Q: The target is a thioredoxin from Bacteroidota: MKKILFLLLTVFTVSTACSHTPKSSVEVAQAEGSKVIHLTEAEFLQKVYDYKKNPDEWVFAGDKPAIVDFYATWCGPCRQVAPILEELAKEYDGKIVIYKIDTDKEQGLAAAFGIRSIPTILFIPQQGKPQVAQGALPKEELKKAIDEFLLGGK

The starting nanobody is: QVQLVESGGGLVQAGDSLRLSCAASGRTDSIRRMAWFRQAPGKEREFVAAISMKTGKTYYADSVRGRFTISKDNAKNTVNLRMNSLKSEDTAIYYCAAKTTIYFGSVDDPEAYQYWGQGTQVTVSS

Modelled complex:
Amino acid sequence: MKKILFLLLTVFTVSTACSHTPKSSVEVAQAEGSKVIHLTEAEFLQKVYDYKKNPDEWVFAGDKPAIVDFYATWCGPCRQVAPILEELAKEYDGKIVIYKIDTDKEQGLAAAFGIRSIPTILFIPQQGKPQVAQGALPKEELKKAIDEFLLGGK
Amino acid sequence: QVQLVESGGGLVQAGDSLRLSCAASGRTDSIRRMAWFRQAPGKEREFVAAISMKTGKTYYADSVRGRFTISKDNAKNTVNLRMNSLKSEDTAIYYCAAKTTIYFGSVDDPEAYQYWGQGTQVTVSS
């Protein structure tokens, strides 16, 4: 049983008004399966960018704009942004792809990208070079980057 | 864990040639691209030239294209800048830089480079 859910159940016994407010947190925790895709280095080469084959130039391998989240499980801000990215992966399903990469498991890839702080979030348009954001961003800023840079910009 | 040391700067007359060298040491196998930047007094640092350490592909700023040649010597872990037909506008401190990551910025972006030398002064008198 999740400790957060246990605390929410205690709040529910106090107030009827809380029964409507916490539905978003409980329903998000029990929602559909994740649409964010975990990548190994080998999968990154295939689906995003084969930097061994193309060491000098960015060559995007995907057919849709993408987001790549470089994270670690011990990172507090990474845990804050993770559920937002899950929501956005569902909201923009079919329009963008959202990946995540565990920097502790994929140390070679993290080193190749010069990851010095986490989270580091890559915004990859279908054409052109990626942009990078460091640190946790609120949902509104992430949606703005998707709408304006990934989907709407020329 | 990369160190860069420039050499070859000095005072020359307009129209002369000069050759700069940058020696890399440490984890040189991690270097993807080496570049020269320059900075004149009171001006922002300016891209000059770059070379891919993996493929040998070269890049030049428009202001130096046709006059400057960048080359590499893998056996010595050095990169050279041969500067021909020097002008007074070429007067600057010249910095060697090394890129070790898959940074996505333009080749002319100083933030694409993780290691920098101390610089060597080039002065072109008229």

A: All structures and binding effects here are predictions from modelled interfaces, not measurements.

Q: Numbering sequentially along each chain, round one mutates the binder's Lys57 to Arg in CDR2 and Gly105 to Leu in CDR3. What happens?

A: Neither original residue has contacts to go by, since the starting design has no reliable placement on the target. The pair ranks lower and is dropped. The variant's placement is also uncertain, leaving the result unexplained.

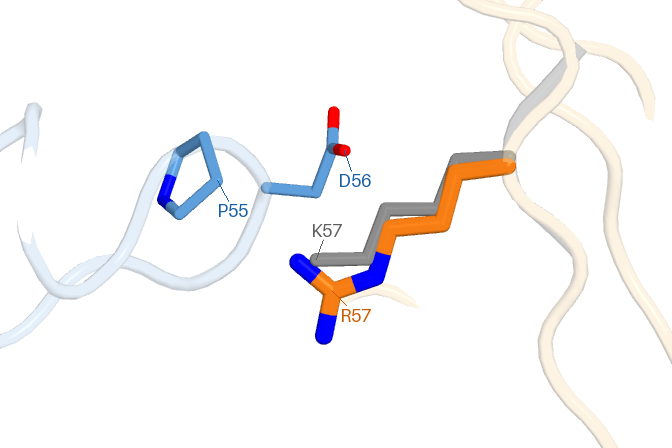
Lys57 to Arg near target Pro55 and Asp56, with the old binder overlaid on the new pose, the old side chain gray, the new orange and target residues blue. Here and below, any dashes link polar atoms that lie close in one sampled model; some don't hold up in repeat predictions, and the text doesn't count them.

Q: Round two changes Arg32 to Lys in CDR1 and Ser52 to Lys in CDR2, again without known contacts. How does it compare?

A: It is predicted to be deleterious, so the starting design remains the parent. No trustworthy pose emerges, and neither mutation can be singled out.

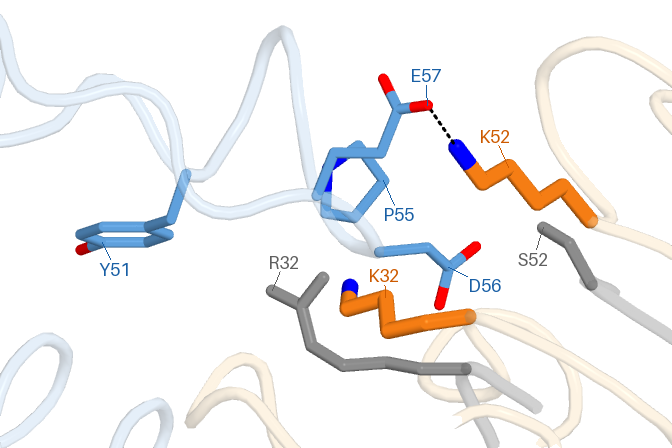
Ser52 to Lys and Arg32 to Lys, with target Tyr51, Pro55, Asp56 and Glu57.

Q: What about Arg33 to Lys, in CDR1 of the same unplaced parent?

A: This ranks higher and becomes the parent. The binder now has a defined pose, with Lys33 forming a salt bridge to target Asp56. Arginine is positive too, so lysine's smaller charged tip may simply fit better.

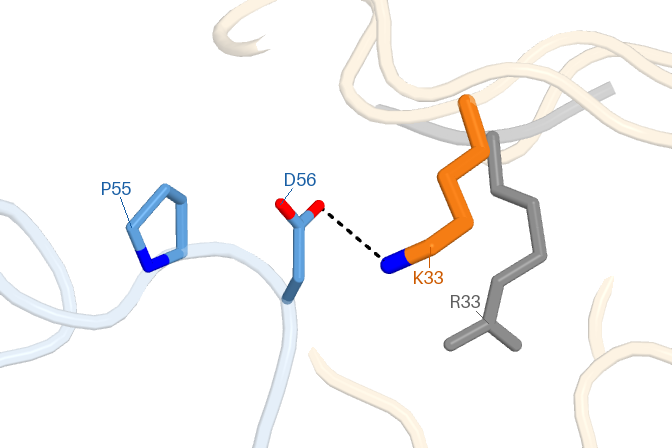
Arg33 to Lys, with target Pro55 and Asp56.

Q: Round four changes Ile102 to Met in CDR3. What does the isoleucine touch, and how does methionine fare?

A: Ile102 nestles against target Tyr49, Tyr51, Ala112 and Phe113, and its backbone hydrogen-bonds to that of Ala112. The mutant ranks far lower, so isoleucine stays. With methionine the pose becomes uncertain, suggesting that this largely aromatic patch prefers a compact, branched side chain to a flexible one.

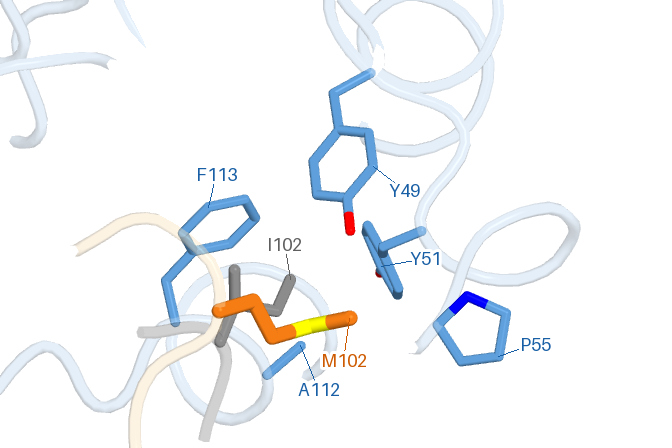
Ile102 to Met, with target Tyr49, Tyr51, Ala112 and Phe113.

Q: And Phe104 to Met, further along CDR3?

A: The ring lies in a hydrophobic patch formed by target Trp58, Phe113, Leu122, Pro130 and Val132. Replacing it is predicted to be deleterious, and the parent stands. Methionine retains only Val132, while the binder's Tyr103 picks up Trp58 and Phe113. That arrangement apparently cannot match one ring spanning the patch.

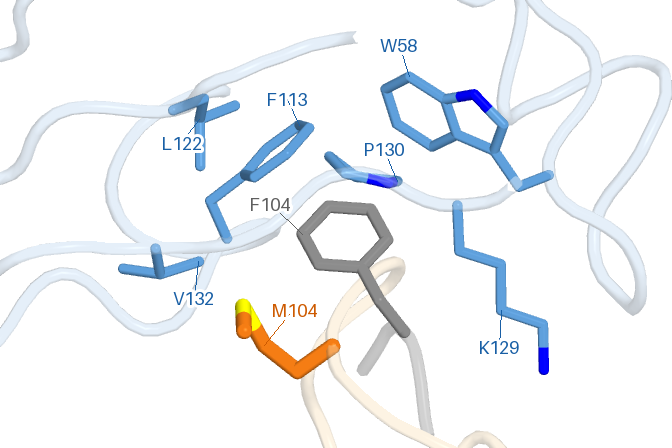
Phe104 to Met, with target Trp58, Phe113, Leu122, Pro130 and Val132.

Q: Round six takes the neighboring Tyr103 to Thr. What is the effect?

A: In the parent, this tyrosine makes no consistent contact with the target. The mutant ranks far higher and is carried forward. Threonine makes none either, so contacts do not explain the gain. One possibility is that a small, beta-branched residue helps shape the loop between binder Ile102 and Phe104.

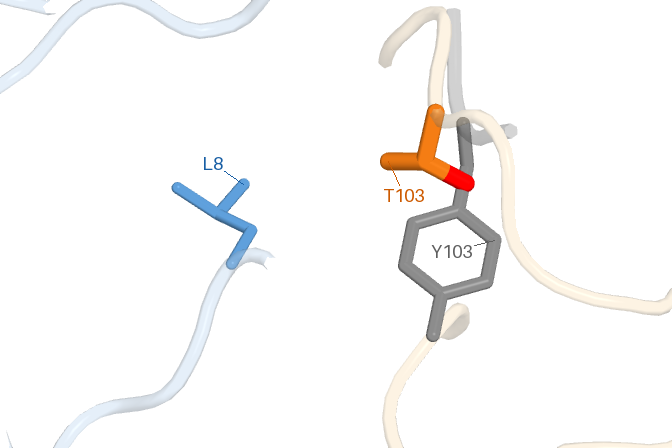
Tyr103 to Thr, with target Leu8.

Q: Next come Thr101 to Val and Gly105 to Pro, both in CDR3. How do they do?

A: Thr101 rests against target Phe113 and Gly114, while Gly105 only grazes target Lys129. Together the mutations are predicted to be beneficial, and both join the parent. Val101 keeps the Gly114 contact, Pro105 still just brushes Lys129, and binder Ser106 gains a hydrogen bond to that lysine. Proline may stiffen the loop and valine may suit the nonpolar surroundings, but their effects cannot be separated.

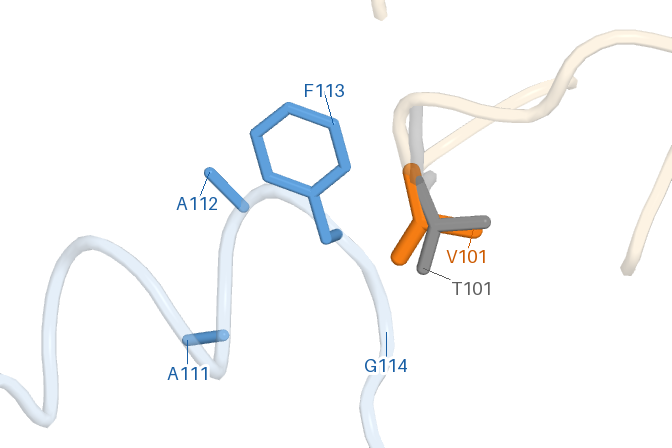
Thr101 to Val, with target Ala111, Ala112, Phe113 and Gly114.

Q: What does round eight, Ser52 to Asp in CDR2, show?

A: Ser52 hydrogen-bonds to target Asp56 in this parent. Aspartate ranks far lower and is discarded. The variant cannot be placed reliably, plausibly because a small hydrogen-bond donor has given way to a larger group that repels Asp56.

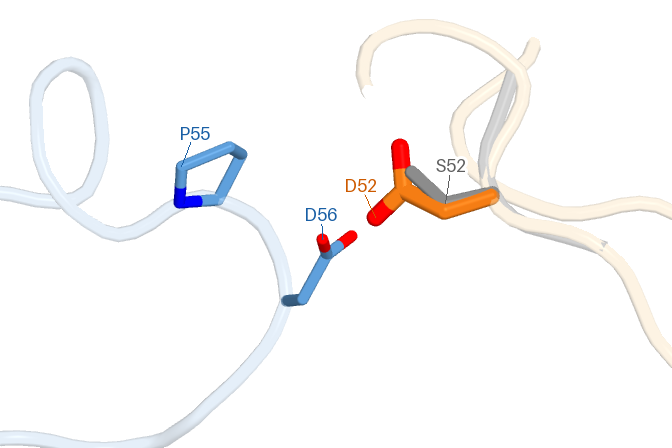
Ser52 to Asp, with the variant overlaid on the parent's pose beside target Pro55 and Asp56.

Q: Round nine changes Phe104 to Trp in CDR3. Where does that land?

A: Phenylalanine still covers target Trp58, Phe113, Leu122, Pro130 and Val132. Tryptophan ranks lower and is not kept. It preserves those contacts and adds packing and a backbone hydrogen bond with target Lys129, so the contacts alone do not account for the drop. The larger ring may fit less comfortably.

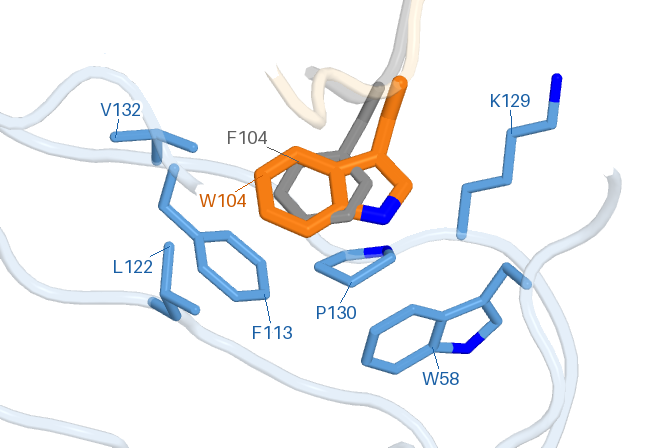
Phe104 to Trp, with target Trp58, Phe113, Leu122, Lys129, Pro130 and Val132.

Q: How about Phe104 to Leu together with Pro105 to Val?

A: Phe104 occupies the same patch, and Pro105 skims target Lys129. The combination is predicted to be strongly deleterious, leaving the parent unchanged. Leucine reaches target Trp58, Leu122 and Pro130 but misses Phe113 and Val132. Val105 finds no lasting contact, and binder Lys54 comes off target Pro55. Poorer coverage of the patch is a likely cause, though either mutation could contribute.

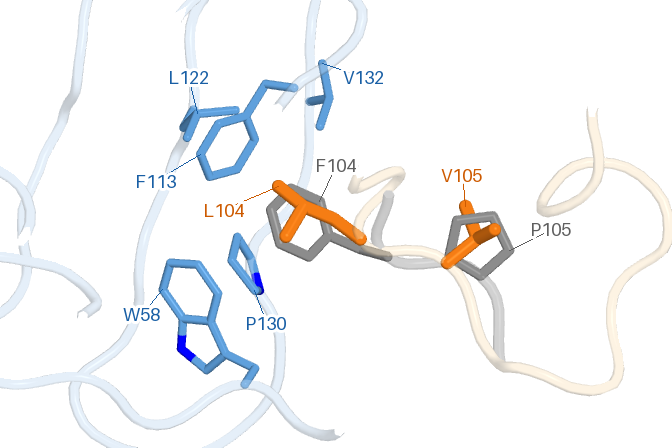
Phe104 to Leu and Pro105 to Val, with target Trp58, Phe113, Leu122, Pro130 and Val132.

Q: Round eleven is Phe104 to Val alone. What follows from swapping the ring in that hydrophobic patch?

A: The design ranks far lower, so phenylalanine remains. No dependable pose results, probably because valine is too short to span the patch.

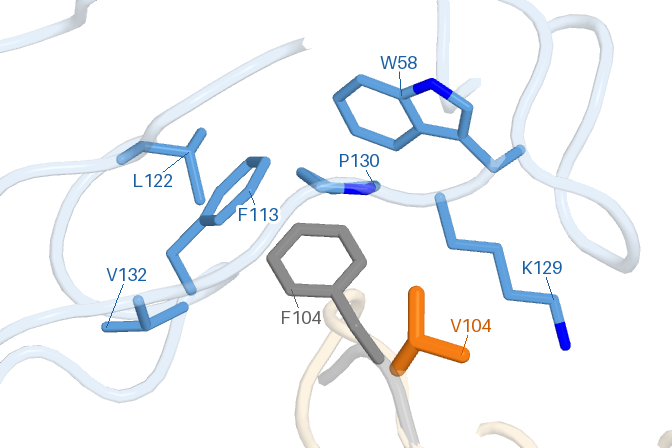
Phe104 to Val, with target Trp58, Phe113, Leu122, Pro130 and Val132.

Q: And Ser52 to Phe, replacing the CDR2 residue that hydrogen-bonds to target Asp56?

A: That is predicted to be strongly deleterious, and serine is retained. The ring leans on Asp56 without the hydrogen bond, and binder Lys54 loses its contact with target Pro55. Taken with the aspartate result, this suggests a preference for a small, neutral donor.

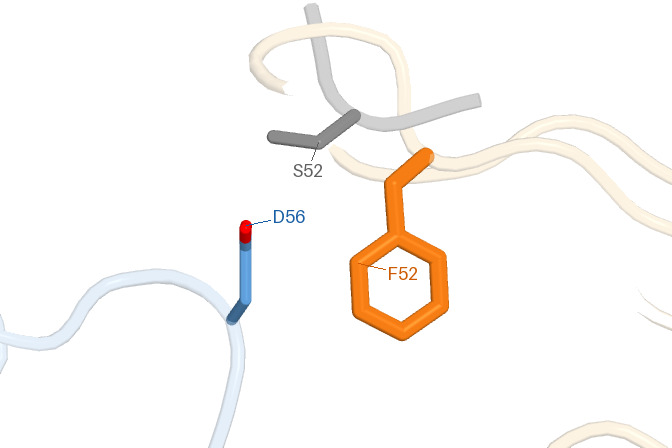
Ser52 to Phe, with target Asp56.

Q: Round thirteen applies Ile102 to Met to the current parent, with its altered CDR3. How does it rank?

A: Isoleucine still contacts target Tyr49, Tyr51, Ala112 and Phe113. Methionine again ranks far lower and is dropped. This time the pose is defined: the backbone hydrogen bond to Ala112 survives, as does packing against Tyr51 and Phe113, but packing against Tyr49 and Ala112 is lost. Side-chain shape therefore seems to matter even with the backbone anchored.

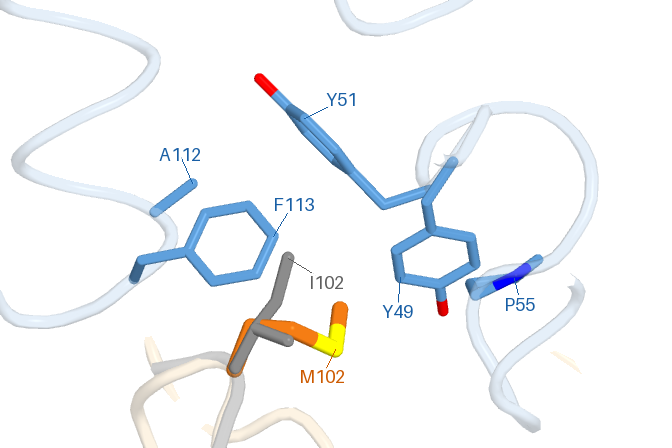
Ile102 to Met, with target Tyr49, Tyr51, Ala112 and Phe113.

Q: What happens with Val101 to Ser, next door in CDR3?

A: Valine sits against target Gly114. The mutation is predicted to be deleterious, so valine stays. Serine makes only glancing contact with target Ala112, Phe113 and Gly114, and probably lacks the branched bulk that lets valine or threonine pack there.

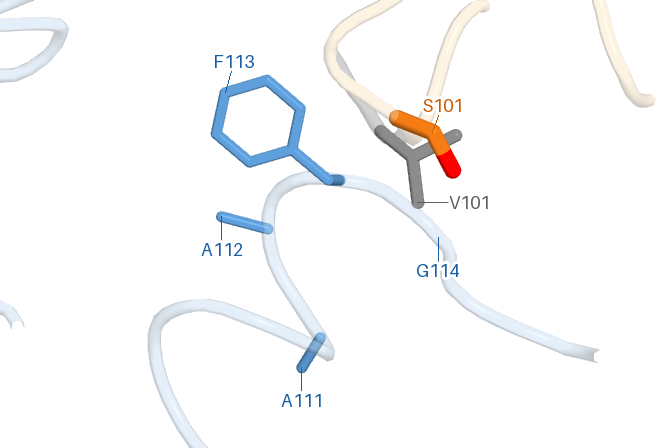
Val101 to Ser, with target Ala111, Ala112, Phe113 and Gly114.

Q: Round fifteen makes Phe104 to Leu with Pro105 left in place. What is the result?

A: The parent's ring contacts target Trp58, Phe113, Leu122, Pro130 and Val132. Leucine ranks far lower and is rejected. Its pose is uncertain, but leucine alone evidently suffices for a large drop, suggesting that hydrophobicity cannot substitute for phenylalanine's reach and flat shape.

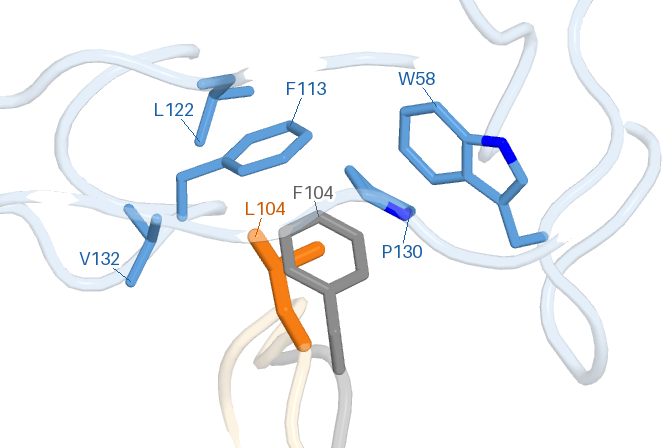
Phe104 to Leu, with target Trp58, Phe113, Leu122, Pro130 and Val132.

Q: Which design is best overall?

A: The one carrying Arg33 to Lys, Thr101 to Val, Tyr103 to Thr and Gly105 to Pro, which ranks far higher than the start: QVQLVESGGGLVQAGDSLRLSCAASGRTDSIRKMAWFRQAPGKEREFVAAISMKTGKTYYADSVRGRFTISKDNAKNTVNLRMNSLKSEDTAIYYCAAKTVITFPSVDDPEAYQYWGQGTQVTVSS

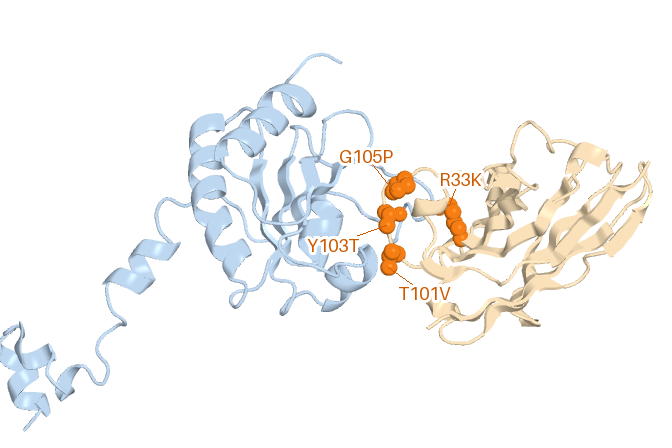
The final complex, with the target pale blue, the binder pale orange and side chains that differ from the start as orange spheres.

Q: What does this target want from a binder?

A: The predictions favor closely fitted hydrophobic anchors in CDR3. Branched Ile102 meets target Tyr49, Tyr51, Ala112 and Phe113, with a backbone hydrogen bond to Ala112. The flat ring of Phe104 spans target Trp58, Phe113, Leu122, Pro130 and Val132. Flanking them, Val101 rests on target Gly114 and Ser106 hydrogen-bonds to target Lys129. Threonine is favored over tyrosine at binder position 103 despite lacking steady contact, while Pro105 is supported only in combination with Val101.

In CDR2, the modelled interface uses small hydroxyl residues, Ser52 and Thr55, to hydrogen-bond to target Asp56, with Lys54 lying against target Pro55. Lysine is preferred to arginine at binder position 33, although its salt bridge is not among the final contacts.

The predictions argue against negative charge or bulk at binder position 52, serine at 101, methionine at 102, and either aliphatic side chains or a larger ring at 104.